A binder for barstar, the ribonuclease (barnase) inhibitor from Deinococcus humi, faced a mixed chemical problem. The site set acidic side chains, which are costly to strip of water, among aromatic and aliphatic ones, which favor burial, and it spanned both helices and loops.

Target sequence: MTARDKHLRFDLDARVMTTEKEFHSEIAGKMSFPSSYGGGMNALFDVLTDLAWFDFDSLEVNIQNSIFLLVDEPPELRRTLQEVLNDVSQYWSQPLELGEAWDHPAIEFKVTYAAYQLDLL

The starting design was a helical minibinder of 73 residues: MKRKVTLEELLEVMKKLGLNFIIRRRLVKRYARKGREITPEEAYEVMQDIWEIYNDGTITFEEFKEAVEEIAA

Here is the predicted structure of the unmutated complex.
């Protein structure tokens, strides 16, 4: 009998991720990306669809204070980031059964957004 | 009009062309973003993005394009 299902959760605060560079730095630190990670949206997709250094059956990334996410960047960059993260979720949701070492079962990879703490106003 | 190709077919093409393991893995995962079958045009778009970053000089973009079109014929 295997151990119970393992669920991982990572909380990222968008108040310190108002630029793309800050986002890559913060997520790399919180999720222990390899030291070879240089940032960029394609590298983000590659790393998030790998995650071989973790053992998990499901995973959640929660973006807190999300109204600040990439607020110092052009608006289309935030849409690109959200699209990449959605694509990562879609990738994991389908089993990969090619006979390769990097095959995997269907895994829930969920990104959630918590907008803002309104009590400050 | 070319038929769609499966991820398995694309992986085999890339192996026959001698693309390294890292490029093959990244191409397959990025193609999976588009579904389990993709058009040759979708494959060309993804390969162009990867070509500038990960190309190791093994093949040309045109050689990849020709190989995919042959399978999709």
């Amino acid at each position: 009998m295997t151990a119970r299902d393992k669920h991982l959760r990572f909380d990222l605060d968008a108040r310190v991720m108002t630029t793309e560079k800050e986002f890559h730095s913060e997520i790399a630190g919180k999720m222990s990306f390899p030291s070879s990670y240089g940032g960029g949206m394609n590298a983000l997709f590659d790393v998030l669809t790998d995650l071989a250094w973790f053992d998990f059956d499901s995973l959640e990334v929660n973006i807190q204070n999300s109204i600040f996410l990439l607020v110092d960047e052009p608006p289309e960059l935030r849409r690109t980031l959200q699209e990449v993260l959605n694509d990562v979720s879609q990738y994991w949701s389908q089993p990969l059964e090619l006979g390769e070492a990097w095959d995997h079962p269907a895994i829930e990879f969920k990104v959630t957004y918590a907008a803002y703490q309104l009590d400050l106003l | 009009m070319k038929r769609k190709v499966t991820l398995e077919e694309l992986l085999e093409v890339m192996k026959k062309l001698g693309l390294n393991f890292i490029i093959r893995r990244r191409l397959v995962k990025r193609y999976a973003r588009k579904g389990r079958e993709i058009t040759p045009e979708e494959a060309y778009e993804v390969m162009q993005d990867i070509w500038e970053i990960y190309n190791d000089g093994t093949i040309t973009f045109e050689e990849f394009k020709e190989a995919v079109e042959e399978i999709a014929a």

None of these binders was made or assayed; all structures and binding effects were computed. Each mutant was built from, and compared with, the best design so far, called the working design.

## Mutant 1: Phe21Glu + Lys29Asn

In binder helix 2, Phe21 rested against target Trp102, while Lys29 touched target Thr49 and Tyr91 and hydrogen-bonded to the Thr49 backbone. The two replacements gave a better predicted binder, which became the working design.

Glu21 still touched Trp102. Asn29 kept the lysine's contacts and added hydrogen bonds to the Thr49 and Tyr91 side chains. Binder Arg24 gained a salt bridge to target Glu100, and binder Arg25 bonded to the target backbone at Thr49 and Asp50. An amide plausibly suited the hydroxyls, but neither replacement was isolated.

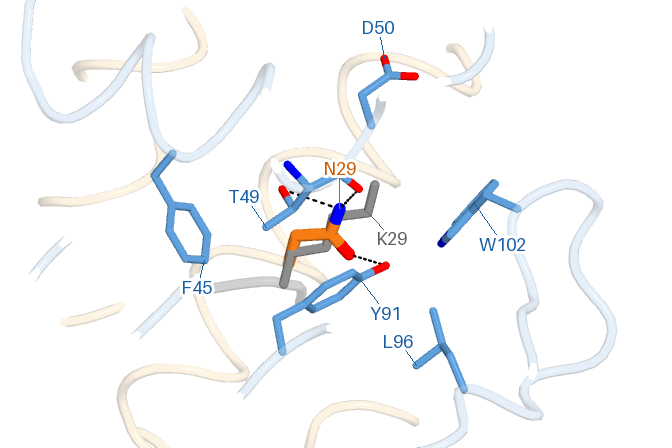
Lys29Asn is shown with the old side chain gray, the new one orange and target residues, including Thr49 and Tyr91, blue. Only one of the repeated predictions is pictured each time, with dashes for its possible hydrogen bonds; the text goes by what most predictions agree on, which may be fewer bonds.

## Mutant 2: Glu21His

Binder Glu21 lay against target Trp102. Relative to the working design, Glu21His was predicted to bind about the same and was not kept. Histidine only grazed the indole, suggesting that this contact mattered little.

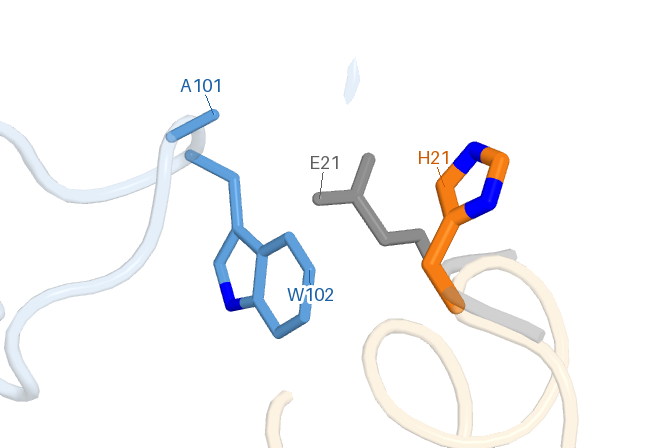
Glu21His is shown beside target Ala101 and Trp102.

## Mutant 3: Asn55Gly

Asn55, in a binder loop, had no lasting target contact. With glycine there, the binder was expected to hold the target much as before, and the working design stood. Gly55 also made no steady contact, although binder Tyr54 now touched target Asp46.

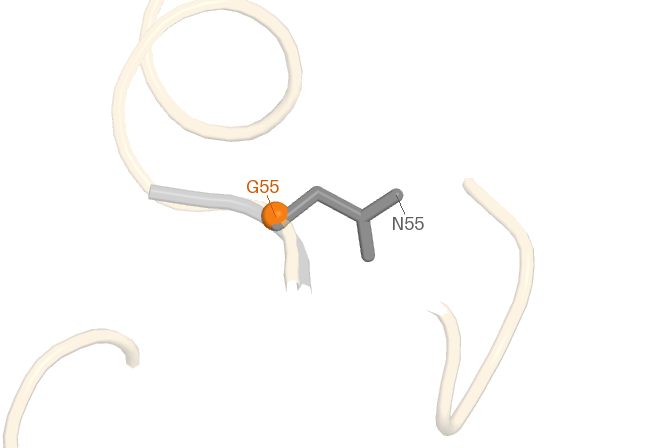
Asn55Gly is shown with no target residue close enough to draw.

## Mutant 4: Leu11Met

Leu11, in binder helix 1, lay against target Leu98, Glu100 and Trp102. Upon Leu11Met, the complex was predicted to form less readily, so leucine stayed. Methionine touched only Trp102, apparently giving up contacts without offering anything in return.

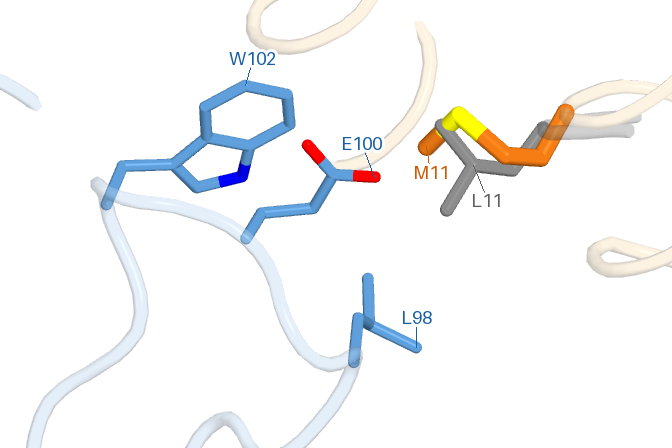
Leu11Met is shown near target Leu98, Glu100 and Trp102.

## Mutant 5: Leu11Asn

The same binder leucine, contacting target Leu98, Glu100 and Trp102, next became asparagine. Modelling indicated a stronger interface, and Leu11Asn was carried forward.

Asn11 still touched Leu98 and hydrogen-bonded to Glu100. Neither leucine nor methionine could donate that bond, which may explain the gain. Binder Val28 also reached target Leu98, and binder Arg36 bonded to the backbone of target Pro95.

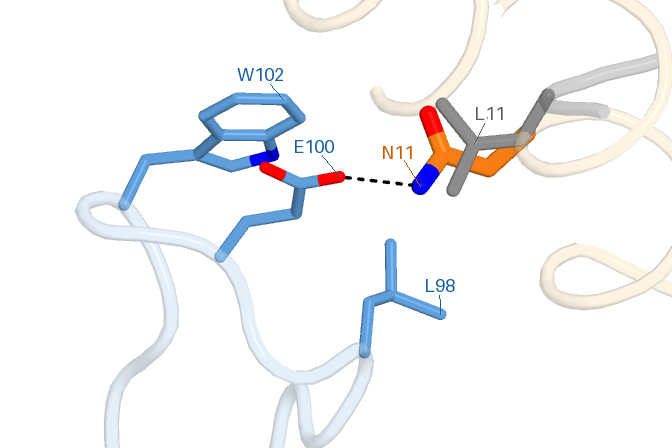
Leu11Asn is shown near target Leu98, Glu100 and Trp102.

## Mutant 6: Asp49Leu

Asp49, in binder helix 3, hydrogen-bonded to target Asn42. Asp49Leu gave a far worse predicted binder and was discarded. The mutant could not be placed reliably on the target, so the loss of a polar partner for Asn42 was only a possible cause.

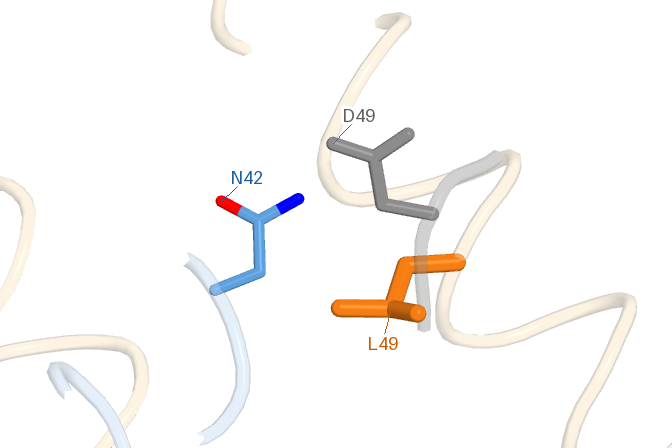
Asp49Leu is shown near target Asn42, with the mutant laid onto the earlier design's pose.

## Mutant 7: Arg30Lys

Arg30, in binder helix 2, lay against target Asn42 and Phe45 and formed a salt bridge with Asp46. Compared with the working design, Arg30Lys was predicted to bind far worse and was dropped.

Lysine merely brushed Phe45, and binder Tyr54 lost its hydrogen bond to target Asp46. Charge alone seemed insufficient; arginine's longer reach and flat guanidinium probably allowed packing and ion pairing together.

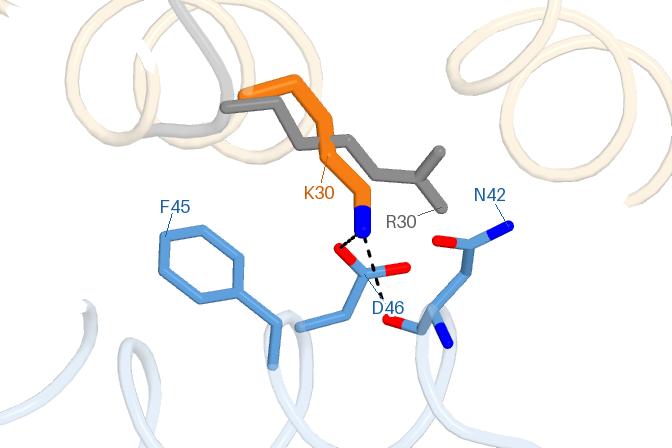
Arg30Lys is shown with target Asn42, Phe45 and Asp46.

## Mutant 8: Ala32Ile + Val46Ile

Binder Ala32, in helix 2, touched target Tyr91, whereas binder Val46, in helix 3, had no steady target contact. The double mutant was expected to bind more tightly and became the working design.

Ile32 rested on Tyr91, Ile46 stayed out of the interface, and binder Leu7 gained contact with target Leu98. Fuller coverage of the aromatic ring or better packing within the binder might have helped, but the two replacements could not be separated.

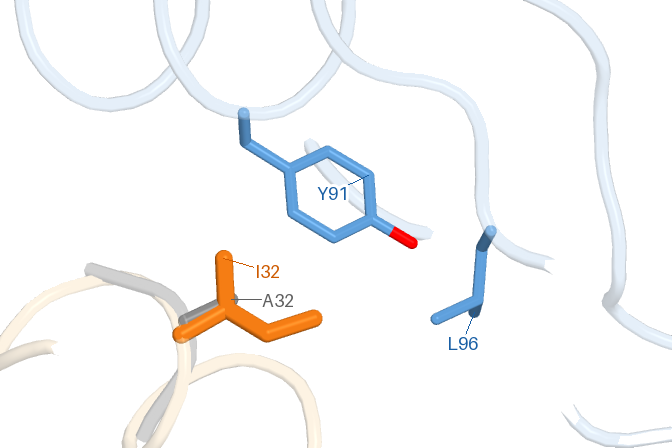
Ala32Ile is shown beside target Tyr91 and Leu96.

## Mutant 9: Asn11Arg + Arg25Tyr

Binder Asn11 hydrogen-bonded to target Glu100. Binder Arg25 bonded to the target backbone at Thr49 and Asp50, paired with the Asp50 carboxylate and touched Trp102. Upon both replacements, the complex was predicted to form far less readily, and neither was kept.

No dependable binding geometry emerged. Tyrosine could hardly have reproduced arginine's charged network, although the bulkier residue at binder position 11 might also have been responsible.

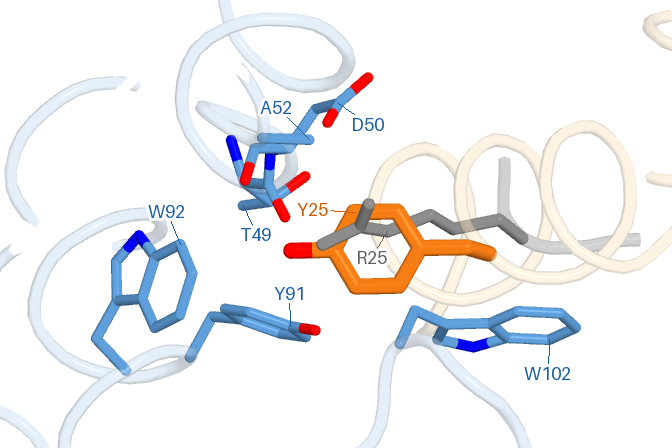
Arg25Tyr is shown laid onto the earlier design's pose, near target residues including Thr49, Asp50 and Trp102.

## Mutant 10: Asn29Met

Binder Asn29 nestled against target Thr49 and Tyr91, bonding to both hydroxyls and the Thr49 backbone. Modelling indicated that Asn29Met greatly weakened the interface, and it was rejected.

Methionine kept the packing but none of the hydrogen bonds, probably leaving covered polar groups unsatisfied. Target Trp102 also exchanged contact with binder Arg24 for contact with binder Val28.

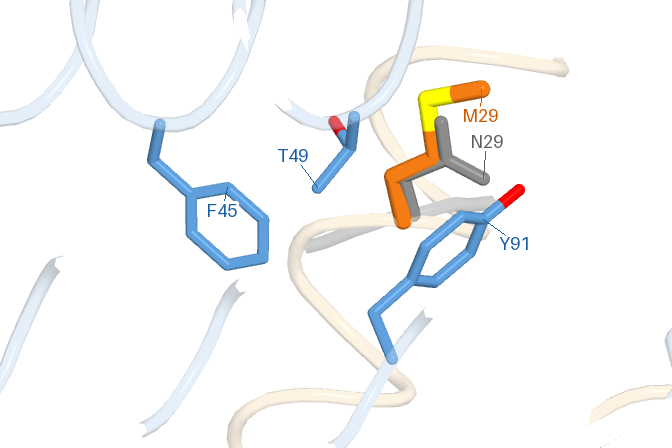
Asn29Met is shown with target Phe45, Thr49 and Tyr91.

## Mutant 11: Asn29His

The same binder asparagine, bonded to target Thr49 and Tyr91, became histidine. The result was a worse predicted binder, so asparagine stayed.

His29 preserved the packing and side-chain hydrogen bonds, but both it and binder Arg25 lacked the bond to the Thr49 backbone, and binder Leu7 left target Leu98. Keeping part of the polar network may explain why histidine cost less than methionine.

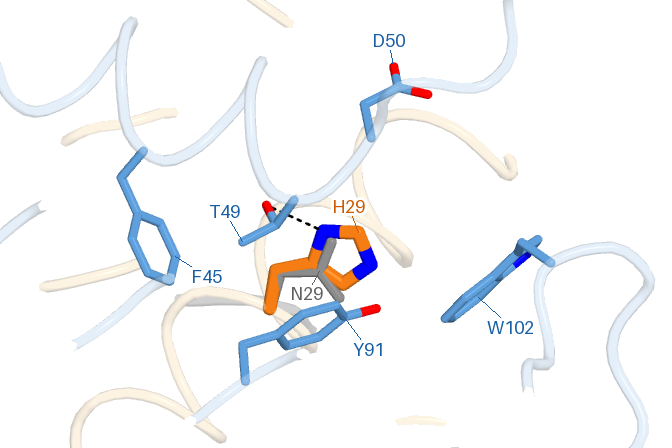
Asn29His is shown among target residues including Thr49, Asp50 and Tyr91.

## Mutant 12: Asn11Leu + Asn29Lys

These replacements restored the starting residues at binder Asn11, bonded to target Glu100, and binder Asn29, bonded to target Thr49 and Tyr91. Relative to the working design, predicted binding was far worse, and both asparagines stayed.

Leu11 touched target Leu98 and Glu100 without a hydrogen bond. Lys29 lay against target Phe45 and Thr49 and bonded to Thr49 and the Asp46 backbone, but missed Tyr91. Binder Glu21 and Arg24 left target Trp102, and Arg24 lost its salt bridge. New contacts, including a bridge from binder Arg26 to target Asp46, apparently could not compensate. Neither replacement could be blamed alone.

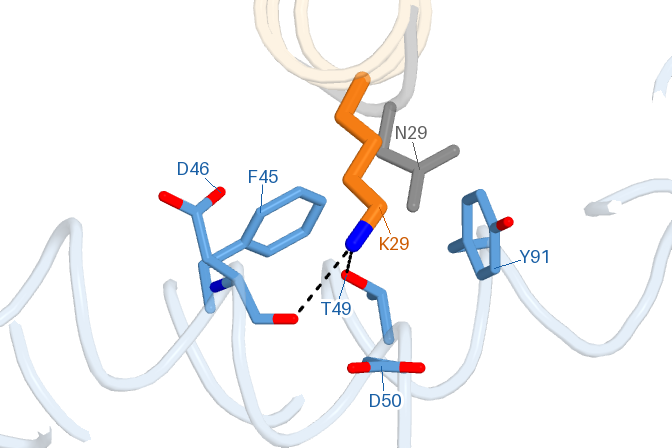
Asn29Lys is shown among target residues including Phe45, Asp46, Thr49 and Tyr91.

## Mutant 13: Arg24Asn + Tyr54Arg

Binder Arg24 paired with target Glu100 and touched Trp102, while binder Tyr54 hydrogen-bonded to target Asp46. The double mutant was expected to bind more loosely and was set aside.

Asn24 kept only the Trp102 contact, and Arg54 found no steady target partner. Among other shifts, binder Arg26 lost its salt bridge to target Asp50. The lost ion pairs were a plausible cause, though each replacement's share was unknown.

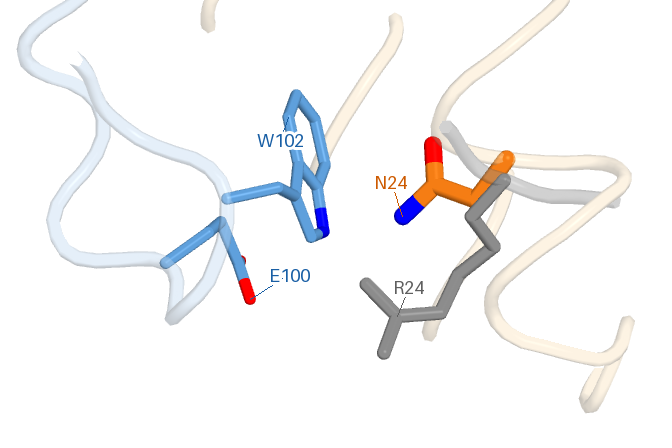
Arg24Asn is shown beside target Glu100 and Trp102.

## Mutant 14: Arg24Leu

Here binder Arg24, the partner of target Glu100 and Trp102, was replaced alone. Upon Arg24Leu, the complex was predicted to form much less readily, so arginine stayed. The mutant's placement was too uncertain to assign contacts. Leucine, like asparagine, lacked the charge to pair with Glu100, which probably contributed.

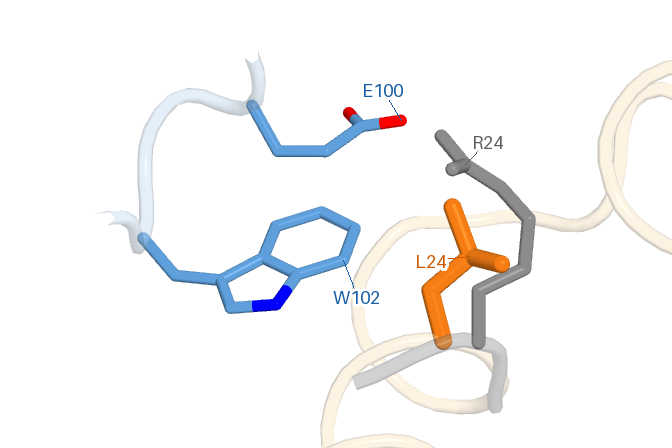
Arg24Leu is shown laid onto the earlier design's pose, beside target Glu100 and Trp102.

## Mutant 15: Arg36Pro + Asp49Gly

Binder loop residue Arg36 grazed target Pro95 and Leu96, and binder Asp49 bonded to target Asn42. Modelling indicated a weaker interface, and the pair was not adopted.

Neither new residue held a target contact, and binder Leu7 left target Leu98. Loss of the Asn42 bond would fit the Asp49Leu result too, but proline's rigidity or glycine's low helix propensity could also have mattered.

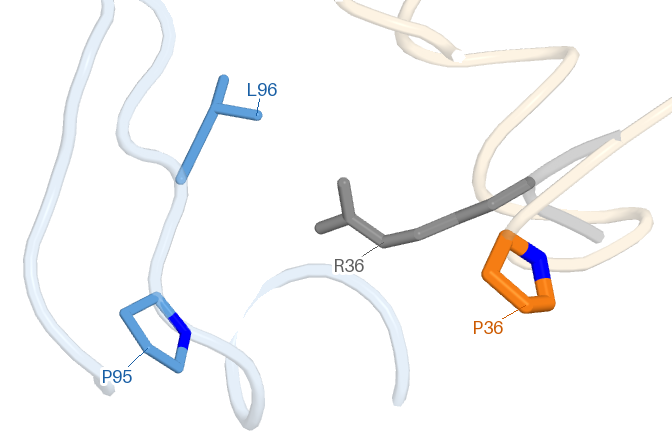
Arg36Pro is shown near target Pro95 and Leu96.

## Mutant 16: Arg30Leu

Binder Arg30 touched target Asn42 and Phe45 and paired with Asp46. Arg30Leu gave a far worse predicted binder and was discarded.

Leucine retained only Phe45. Binder Arg26 picked up target Asp46, but binder Arg25 lost its salt bridge and backbone bond to target Asp50. Together with the lysine mutant, this suggested that position 30 needed both arginine's charge and its shape.

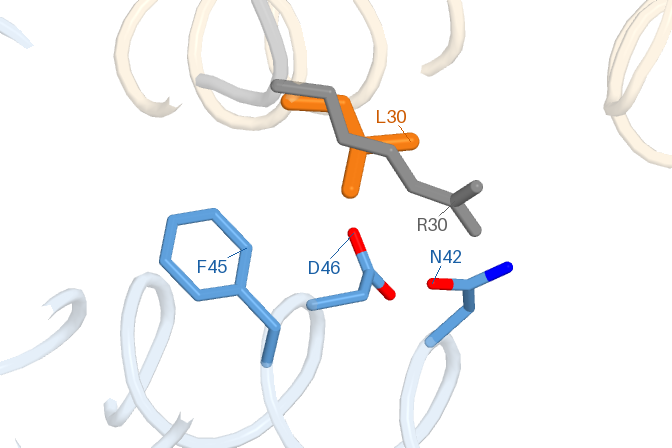
Arg30Leu is shown with target Asn42, Phe45 and Asp46.

## Mutant 17: Ile53Asp

Ile53, in binder helix 3, had no persistent target contact. Relative to the working design, Ile53Asp was predicted to bind better, and it was carried forward. Asp53 made no steady contact either, and binder Tyr54 lost its bond to target Asp46, so the contacts did not explain the gain.

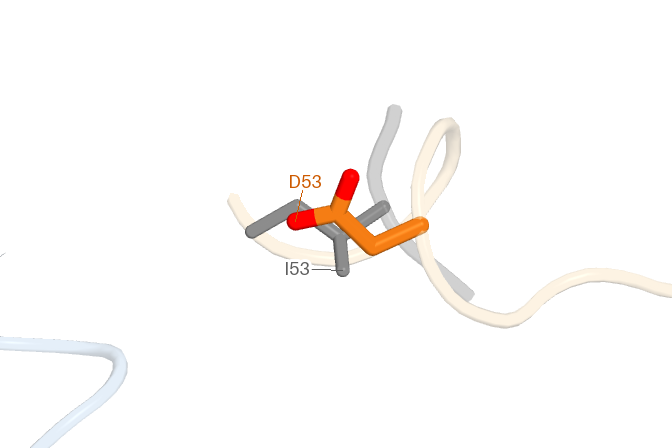
Ile53Asp is shown with no target residue near enough to draw.

## Mutant 18: Arg26Lys + Trp51Leu

Binder Arg26 lay against target Asp46 and Asp50, pairing with the latter, while binder Trp51, in helix 3, had no steady target contact. This mutant was expected to bind more loosely and was dropped.

Lys26 touched only Asp46, Leu51 stayed out of the interface, and binder Tyr54 regained its bond to Asp46. The missing salt bridge was one likely cost, but removing a large tryptophan might also have disturbed the binder's fold.

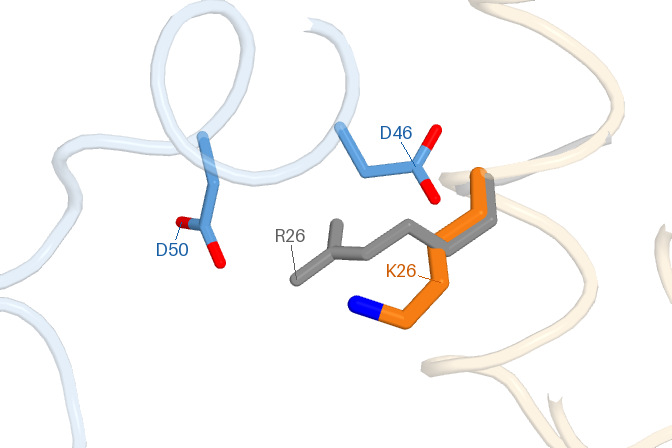
Arg26Lys is shown beside target Asp46 and Asp50.

## Mutant 19: Phe64Leu

Phe64, in binder helix 4, made no lasting contact with the target. Upon Phe64Leu, the complex was predicted to form far less readily, so phenylalanine stayed.

Leu64 also lay outside the interface, and binder Arg36 and Tyr54 even gained hydrogen bonds to the target. The contacts offered no explanation; poorer packing inside the binder was one possibility.

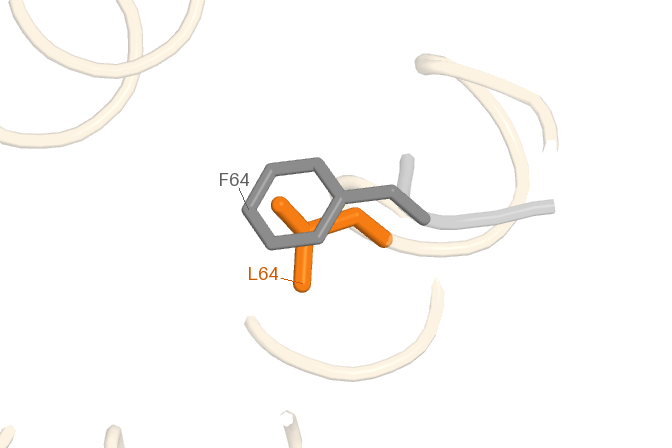
Phe64Leu is shown with no target residue close enough to draw.

## The resulting design

The best design overall was mutant 17, which carried Leu11Asn + Phe21Glu + Lys29Asn + Ala32Ile + Val46Ile + Ile53Asp. It was predicted to bind far better than the start, with a confidently modelled interface.

Final sequence: MKRKVTLEELNEVMKKLGLNEIIRRRLVNRYIRKGREITPEEAYEIMQDIWEDYNDGTITFEEFKEAVEEIAA

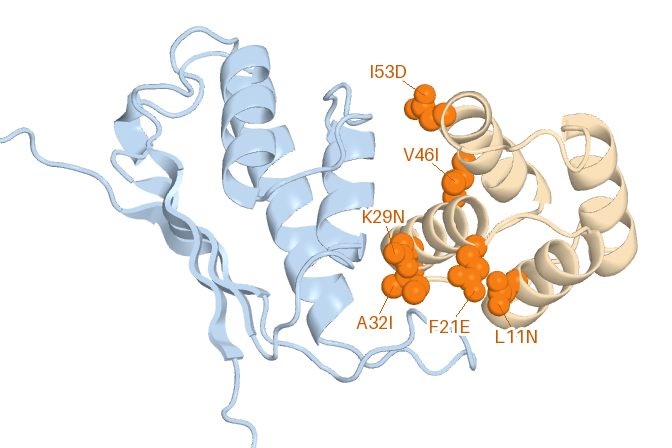
The whole final complex is shown with the target pale blue, the binder pale orange and side chains that differ from the start as orange spheres.

## What the target wanted

The predictions favored an arginine-rich helix 2 that combined ion pairing with packing. Binder Arg24 paired with target Glu100, binder Arg25 and Arg26 with target Asp50, and binder Arg30 with target Asp46. Single replacements supported Arg24 and Arg30 most directly; binder Arg33, paired with target Asp87, was never varied.

They also favored short polar side chains at hydrogen-bonding sites: binder Asn29 for target Thr49 and Tyr91, binder Asn11 for target Glu100, and binder Asp49 for target Asn42. Nonpolar contacts completed the surface, with binder Leu7 and Val28 on target Leu98 and binder Ile32 on target Tyr91.

The predictions argued against hydrophobic replacements at binder positions 24, 29, 30 and 49, against treating lysine as equivalent to arginine at position 30, and against shrinking binder Phe64, even though it lay outside the interface.